The target was a bacterial Toll/interleukin-1 receptor domain-containing protein: MKKVFISYAHRDESYKDELKTHLKSLERRAKIKIWDDRAIDAGDEWHDEIMNALEDADIILMLISNYFIDSDFIWDKELKRALERHEAKTARVIPIIIRPCDWYDLPFGKLQAVPRNGEAISTWDNPDEAYLFIAQQINRLLTP

The starting design was a 63-residue minibinder: MTKSEREKEAYDEMVAYAAKNYPDDPEAREGLELWKNKKDFYHASEILYDALKRQGITFDLNR

Predicted complex (target, then binder):
């Protein structure tokens, strides 16, 4: 079972929730466990729990948008570390393009983005098909 | 002092600084409201860090 962390800008929470819905089958089949940031609520150890989940993750999904790219907080607290782990092969980082943005020249631009060919979810005629494609891509990466 | 304790102190300093110096900035106010109501401390921190950075102020949250 692979541990999954979802890195996203707070304004993109609806995309994170929709993605989790489409990944539910993989979670029910115990292929993945998605760390749930809403379980932390008002706990005194909220920071340690988030940072530990990022360090424990086998797969780091990054929801790419202008909000994500423009957040210096995400860069300083999550993205730099996620890319270090990817280069060290201790986690797999998967960019998920949720809205059109200029991401190709960024440090993660060399990674193979999903959905198909890095097309943004928001540009698909039926976004459910984009989420299905992403879930199928993730499932293929989990198969030995 | 542990790394975790230093980082928690850094977050508290950032929040206090924003509350003192930018209580009326629309972006900072959003983050301060979440923090005050003990809602979603991580996203509140994201909002505050980015709001202060747009004002030219950088907090080191990785002490």

The site combined the target's aromatic Trp46, His47 and Phe73 with a loop bearing Tyr8 and His10 and many acidic residues, including Asp48, Asp72, Asp76 and Glu78. The binder met it mainly through helix 3, supported by helix 1 and the C-terminal loop. All structures and binding effects described here were computed, not observed.

## E7H

Binder Glu7, in helix 1, hydrogen-bonded to and packed against target His47. When histidine was introduced, predicted binding held steady, and the starting sequence remained the working design. His7 still touched His47 and hydrogen-bonded to target Asp48, apparently an even exchange.

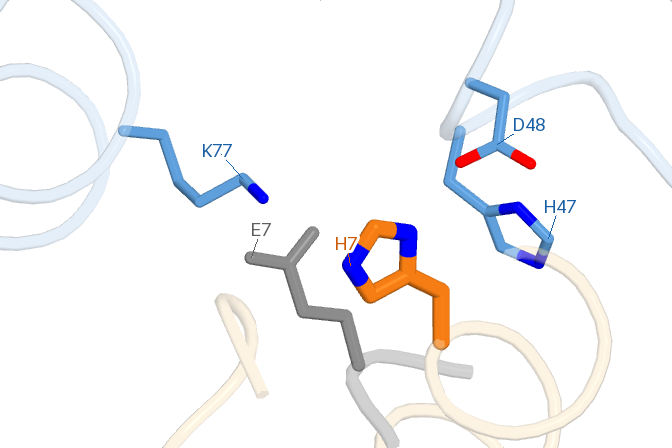
E7H beside target His47, Asp48 and Lys77, with the old side chain gray, the new one orange and target residues blue. Throughout, dashed lines are the polar contacts of just the one model drawn; the text counts only contacts that most of the models share.

## Y11N

Further along helix 1, Tyr11 lay against target Trp46, His47 and Phe73. The Y11N variant was judged detrimental to predicted binding and was discarded. Asn11 reached only Trp46, suggesting that a small amide could not cover this aromatic patch.

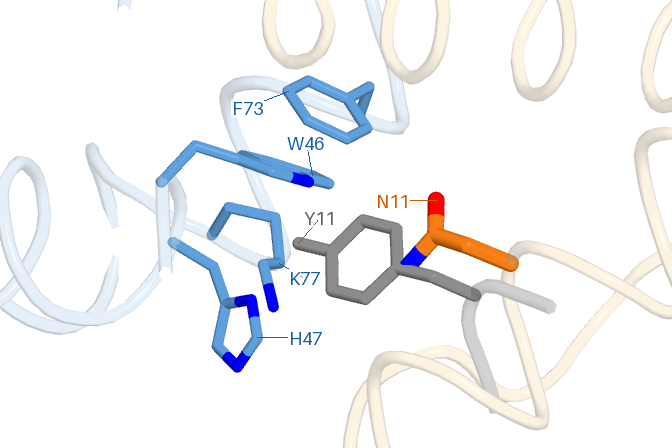
Y11N with target Trp46, His47 and Phe73.

## E46I

Binder Glu46, in helix 3, packed against target Ala9, His10 and Phe73 and hydrogen-bonded to the side chain and backbone of His10. According to the model, E46I probably left recognition intact, and it was not adopted. Ile46 kept only the Phe73 contact. A new salt bridge between binder Asp40 and target Arg38 may have compensated.

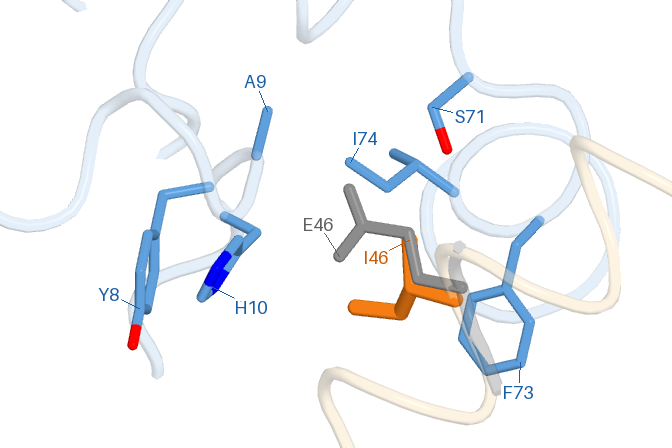
E46I with target Ala9, His10 and Phe73.

## K8S

Lys8, in helix 1, formed salt bridges with target Glu45 and Asp48. The predicted effect of K8S on binding was positive, and this variant became the working design. Ser8 rested against target His47 instead. The contacts did not explain the gain, although exposed salt bridges often contribute little because water competes for both charges.

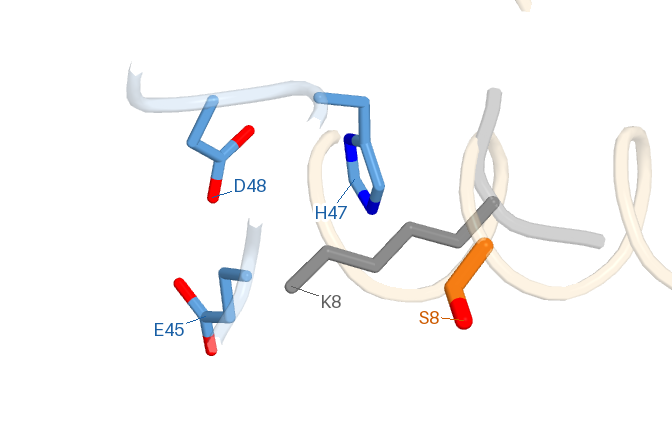
K8S with target Glu45, His47 and Asp48.

## S4H

Near the start of helix 1, Ser4 hydrogen-bonded to target Glu45 and Asp48. Applied to the working design, S4H was predicted to be neutral and was set aside. His4 kept the Asp48 bond and packed against target Glu45, His47 and Asp48, so the extra bulk seemed to fit without adding much.

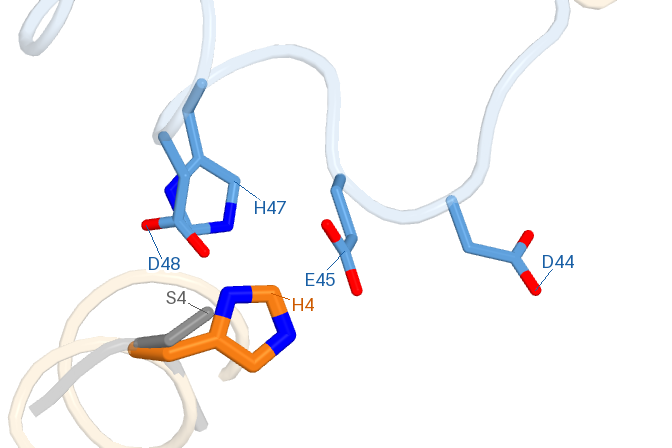
S4H with target Glu45, His47 and Asp48.

## Y11F/E46M

Binder Tyr11 now touched target Trp46 and His47, while binder Glu46 contacted target Ala9, His10, Phe73 and Ile74. When both mutations were introduced, predicted binding declined, and neither was kept. The binder shifted, leaving Phe11 only grazing His47 and Met46 touching just Phe73 and Ile74. Binder Asp40 also approached target Glu13 and Asp37, a possible source of repulsion. Neither mutation could be blamed individually.

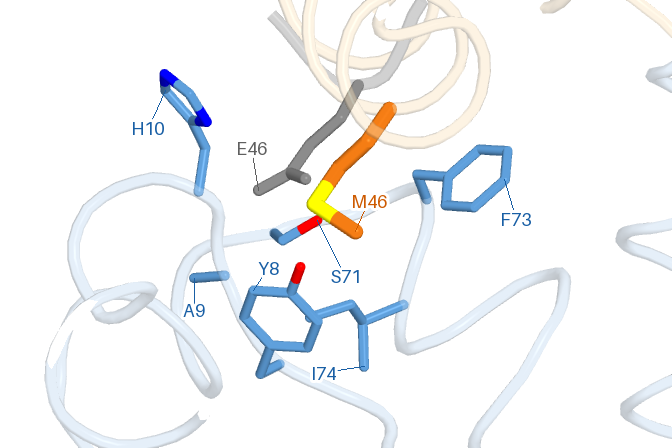
E46M with target His10, Phe73 and Ile74.

## I47L

Binder Ile47, in helix 3, packed against target His10. The model rated I47L detrimental, so isoleucine stayed. Leu47 also touched His10, but binder Glu46 lost its hydrogen bond to that side chain while binder Glu30 gained one. The differently branched leucine may have fitted less well, though the contacts gave no clear cause.

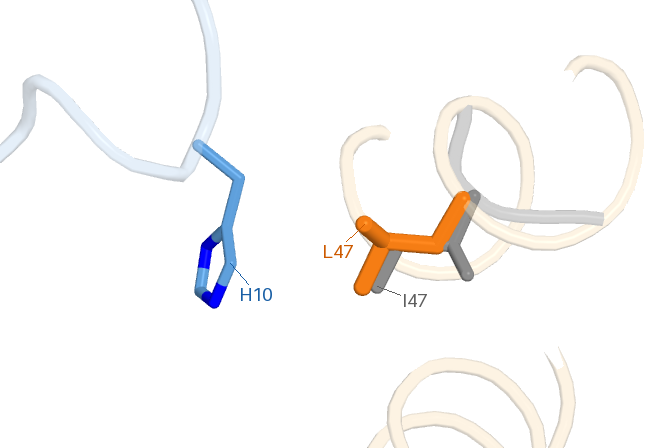
I47L with target His10.

## P26E/H43F

Pro26, in binder helix 2, had no lasting contact with the target. His43, in helix 3, packed against target Tyr8 and His10 and hydrogen-bonded to Tyr8. By the model's estimate, P26E/H43F probably enhanced recognition, and both mutations entered the working design.

Glu26 likewise made no lasting contact. Phe43 gave up the hydrogen bond but extended its packing to target Glu13 and Arg38. Broader coverage by a nonpolar ring was a plausible reason, but an effect of Glu26 on the binder's own structure could not be excluded.

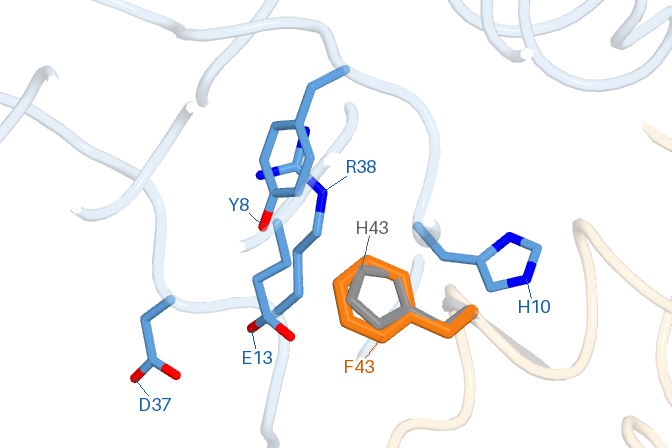
H43F with target Tyr8, His10, Glu13 and Arg38.

## E7A/E46L

Binder Glu7 hydrogen-bonded to target His47 and now paired with target Lys77, while binder Glu46 retained its hydrogen bonds to target His10. The computed effect of E7A/E46L was strongly negative, and the pair was rejected. The binder could not be placed reliably, so its new contacts were unknown. Each glutamate had earlier been replaced without penalty; losing both polar attachments at once, or these particular replacements, may have been responsible.

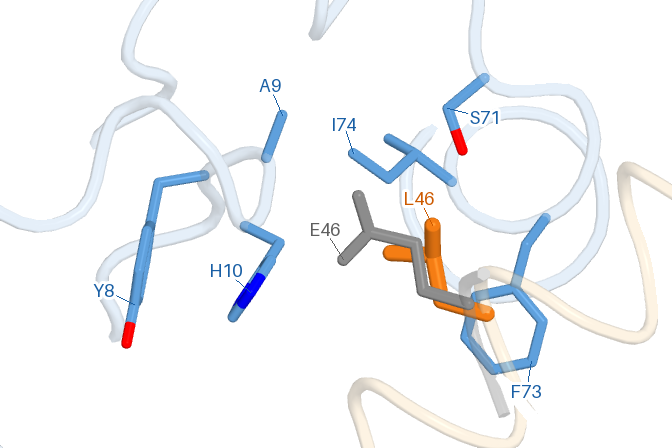
E46L with target Ala9, His10, Phe73 and Ile74.

## D50M

Binder Asp50, in helix 3, hydrogen-bonded to target Ser71 and the backbone of Asp72 and Phe73, despite lying near the negative charge of Asp72. In this binder, D50M was predicted to be highly detrimental and was dropped. Met50 touched Ser71 and Asp72 but made no hydrogen bonds. Carboxylates are well suited to accepting bonds from backbone amides at the start of a helix, and that role probably outweighed any repulsion.

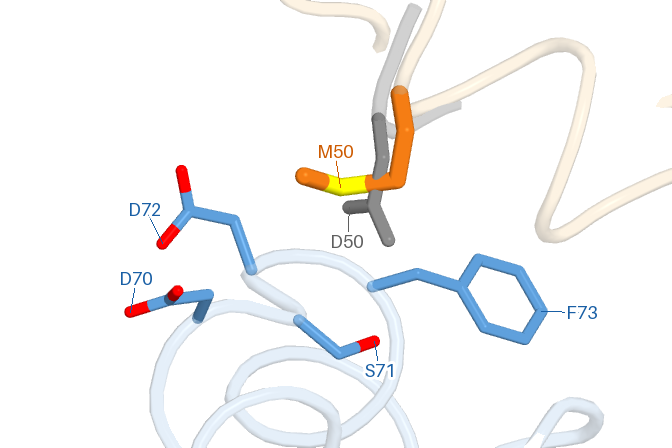
D50M with target Ser71, Asp72 and Phe73.

## S4T

Binder Ser4 still hydrogen-bonded to target Glu45 and Asp48. With threonine in its place, modelled binding held steady, and the working design was unchanged. Thr4 bonded to and packed against Asp48, its hydroxyl presumably serving much as serine's had.

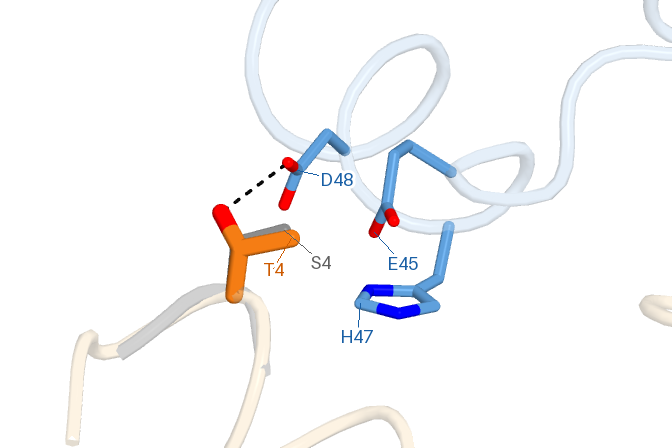
S4T with target Glu45, His47 and Asp48.

## Y42R

Tyr42, in binder helix 3, packed against target Arg38, Trp46, Ile50, Met51, Phe73 and Glu78 and hydrogen-bonded to Glu78. The computed verdict on Y42R was favorable, and it was carried forward. Arg42 still packed against Trp46, Ile50 and Phe73, formed a salt bridge with Glu78 and hydrogen-bonded to the backbone of target Tyr8. Arginine probably suited this pocket because its long stem could follow the nonpolar walls while its charged tip met the acid.

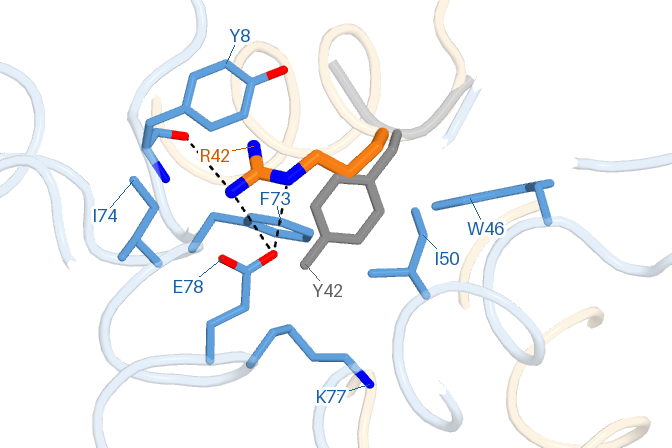
Y42R with target Tyr8, Trp46, Ile50, Phe73 and Glu78.

## Y49I

Binder Tyr49, in helix 3, lay across target Asp72, Phe73 and Asp76 and hydrogen-bonded to Asp76. The model indicated that Y49I probably impaired recognition severely, so tyrosine was retained. Ile49 reached only Phe73, and neighboring binder Asp50 lost its bonds to target Ser71 and the Asp72 backbone. The ring and hydroxyl thus seemed to steady this whole stretch of the interface.

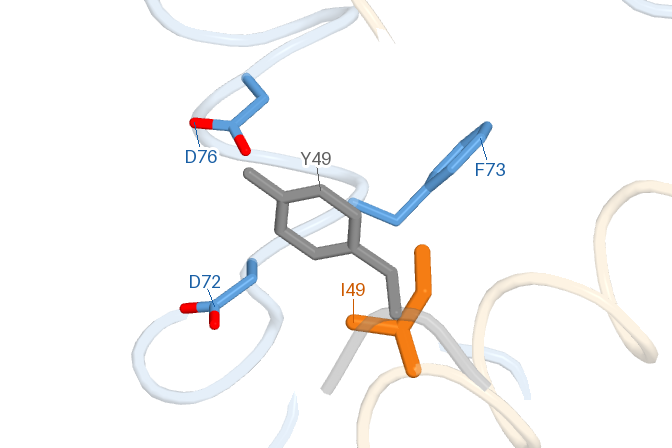
Y49I with target Asp72, Phe73 and Asp76.

## F41R

Phe41, early in binder helix 3, packed against target Trp46. The modelled effect of F41R was positive, and it joined the working design. Arg41 kept that contact, and the backbone of binder Lys39 gained a hydrogen bond to target Arg38. A positive side chain can interact favorably with a tryptophan ring, which may have helped, as may the site's overall acidity.

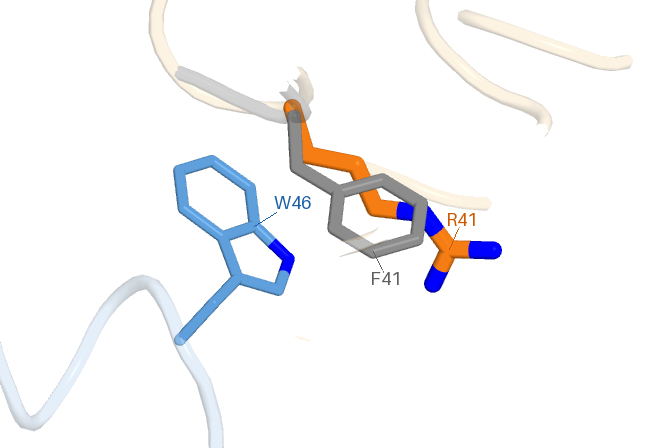
F41R with target Trp46.

## L61W

Leu61, in the binder's C-terminal loop, packed against target Phe73 and hydrogen-bonded through its backbone to target Lys77. Applied here, L61W was predicted to weaken binding and was not kept. Trp61 touched both residues, but the backbone bond disappeared, as did the bonds from binder Asn62 to target Asp76 and Lys77. The large ring probably displaced the loop.

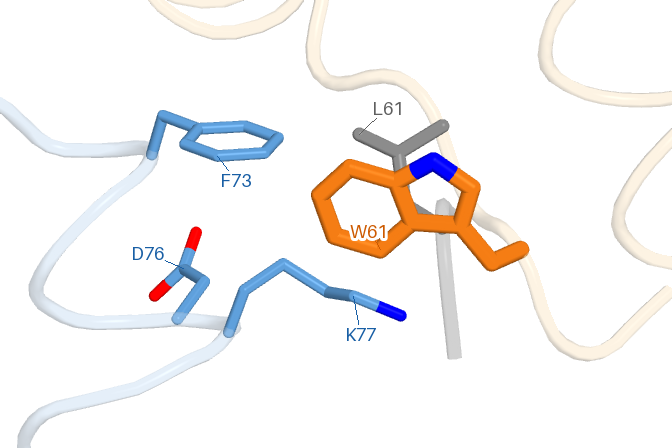
L61W with target Phe73, Asp76 and Lys77.

## S4G

By this stage, binder Ser4 hydrogen-bonded only to target Asp48. When glycine was substituted, predicted binding declined, and serine stayed. Gly4 hardly reached target His47 or Asp48. Serine, histidine and threonine had all bonded to Asp48, so losing that bond was a likely cause, perhaps compounded by glycine's tendency to loosen helices.

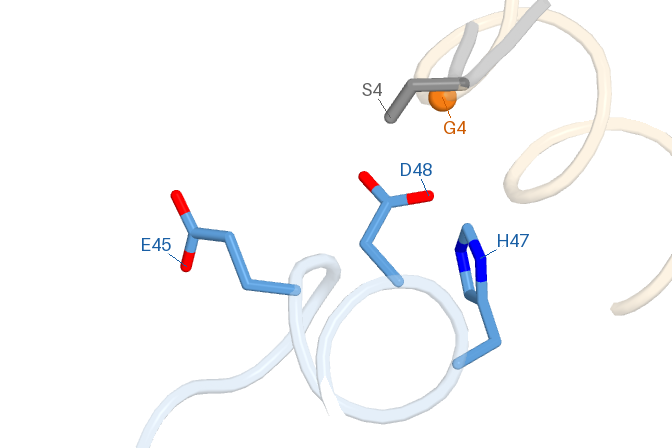
S4G with target His47 and Asp48.

## E7R

Binder Glu7 bonded to target His47 and Lys77 but sat close to the like charge of target Asp48. The model judged E7R detrimental, and it was discarded. Arg7 formed a salt bridge with Asp48 but lost both earlier partners. Since the tolerated histidine had stayed against His47, leaving that residue may have mattered, as may bringing a positive charge near Lys77.

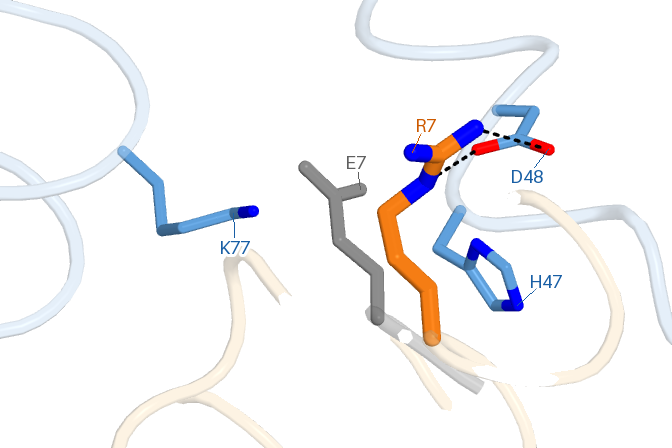
E7R with target His47, Asp48 and Lys77.

## What the predictions favored

The best design carried K8S/P26E/F41R/Y42R/H43F: MTKSERESEAYDEMVAYAAKNYPDDEEAREGLELWKNKKDRRFASEILYDALKRQGITFDLNR

It was predicted to bind far better than the starting design, with a confidently modelled interface.

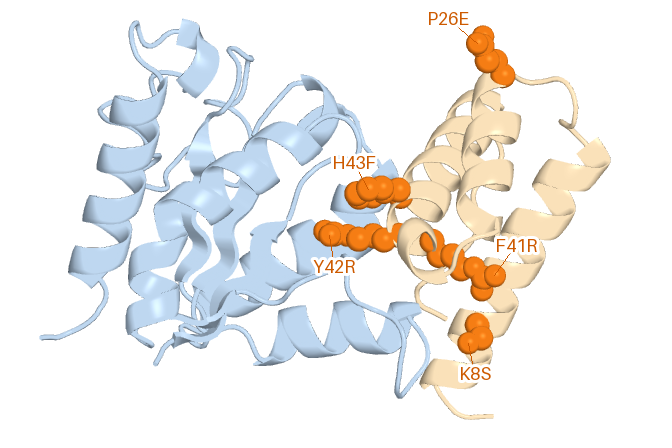
The final complex, with the target pale blue, the binder pale orange and the changed side chains as orange spheres.

The predictions favored an interface carried by binder helix 3. Its clearest requirements were an aspartate at position 50, bonding to target Ser71 and the adjoining backbone, and a tyrosine at 49, covering target Phe73 and reaching Asp76. Arginine was preferred at binder position 41, against target Trp46, and at 42, paired with target Glu78. Isoleucine at 47 and phenylalanine at 43 covered target His10, although the latter was tested only alongside P26E.

In binder helix 1, the model favored a hydrogen-bonding side chain at position 4 for target Asp48, glutamate or histidine at 7, serine over lysine at 8, and tyrosine at 11. Changes to avoid included purely nonpolar replacements at binder positions 49 and 50, glycine at 4, a small amide at 11, a bulky ring at 61, and stripping polarity from 7 and 46 together. Despite the site's acidity, positive charge was favored only in particular places, at binder positions 41 and 42 but not at 7 or 8.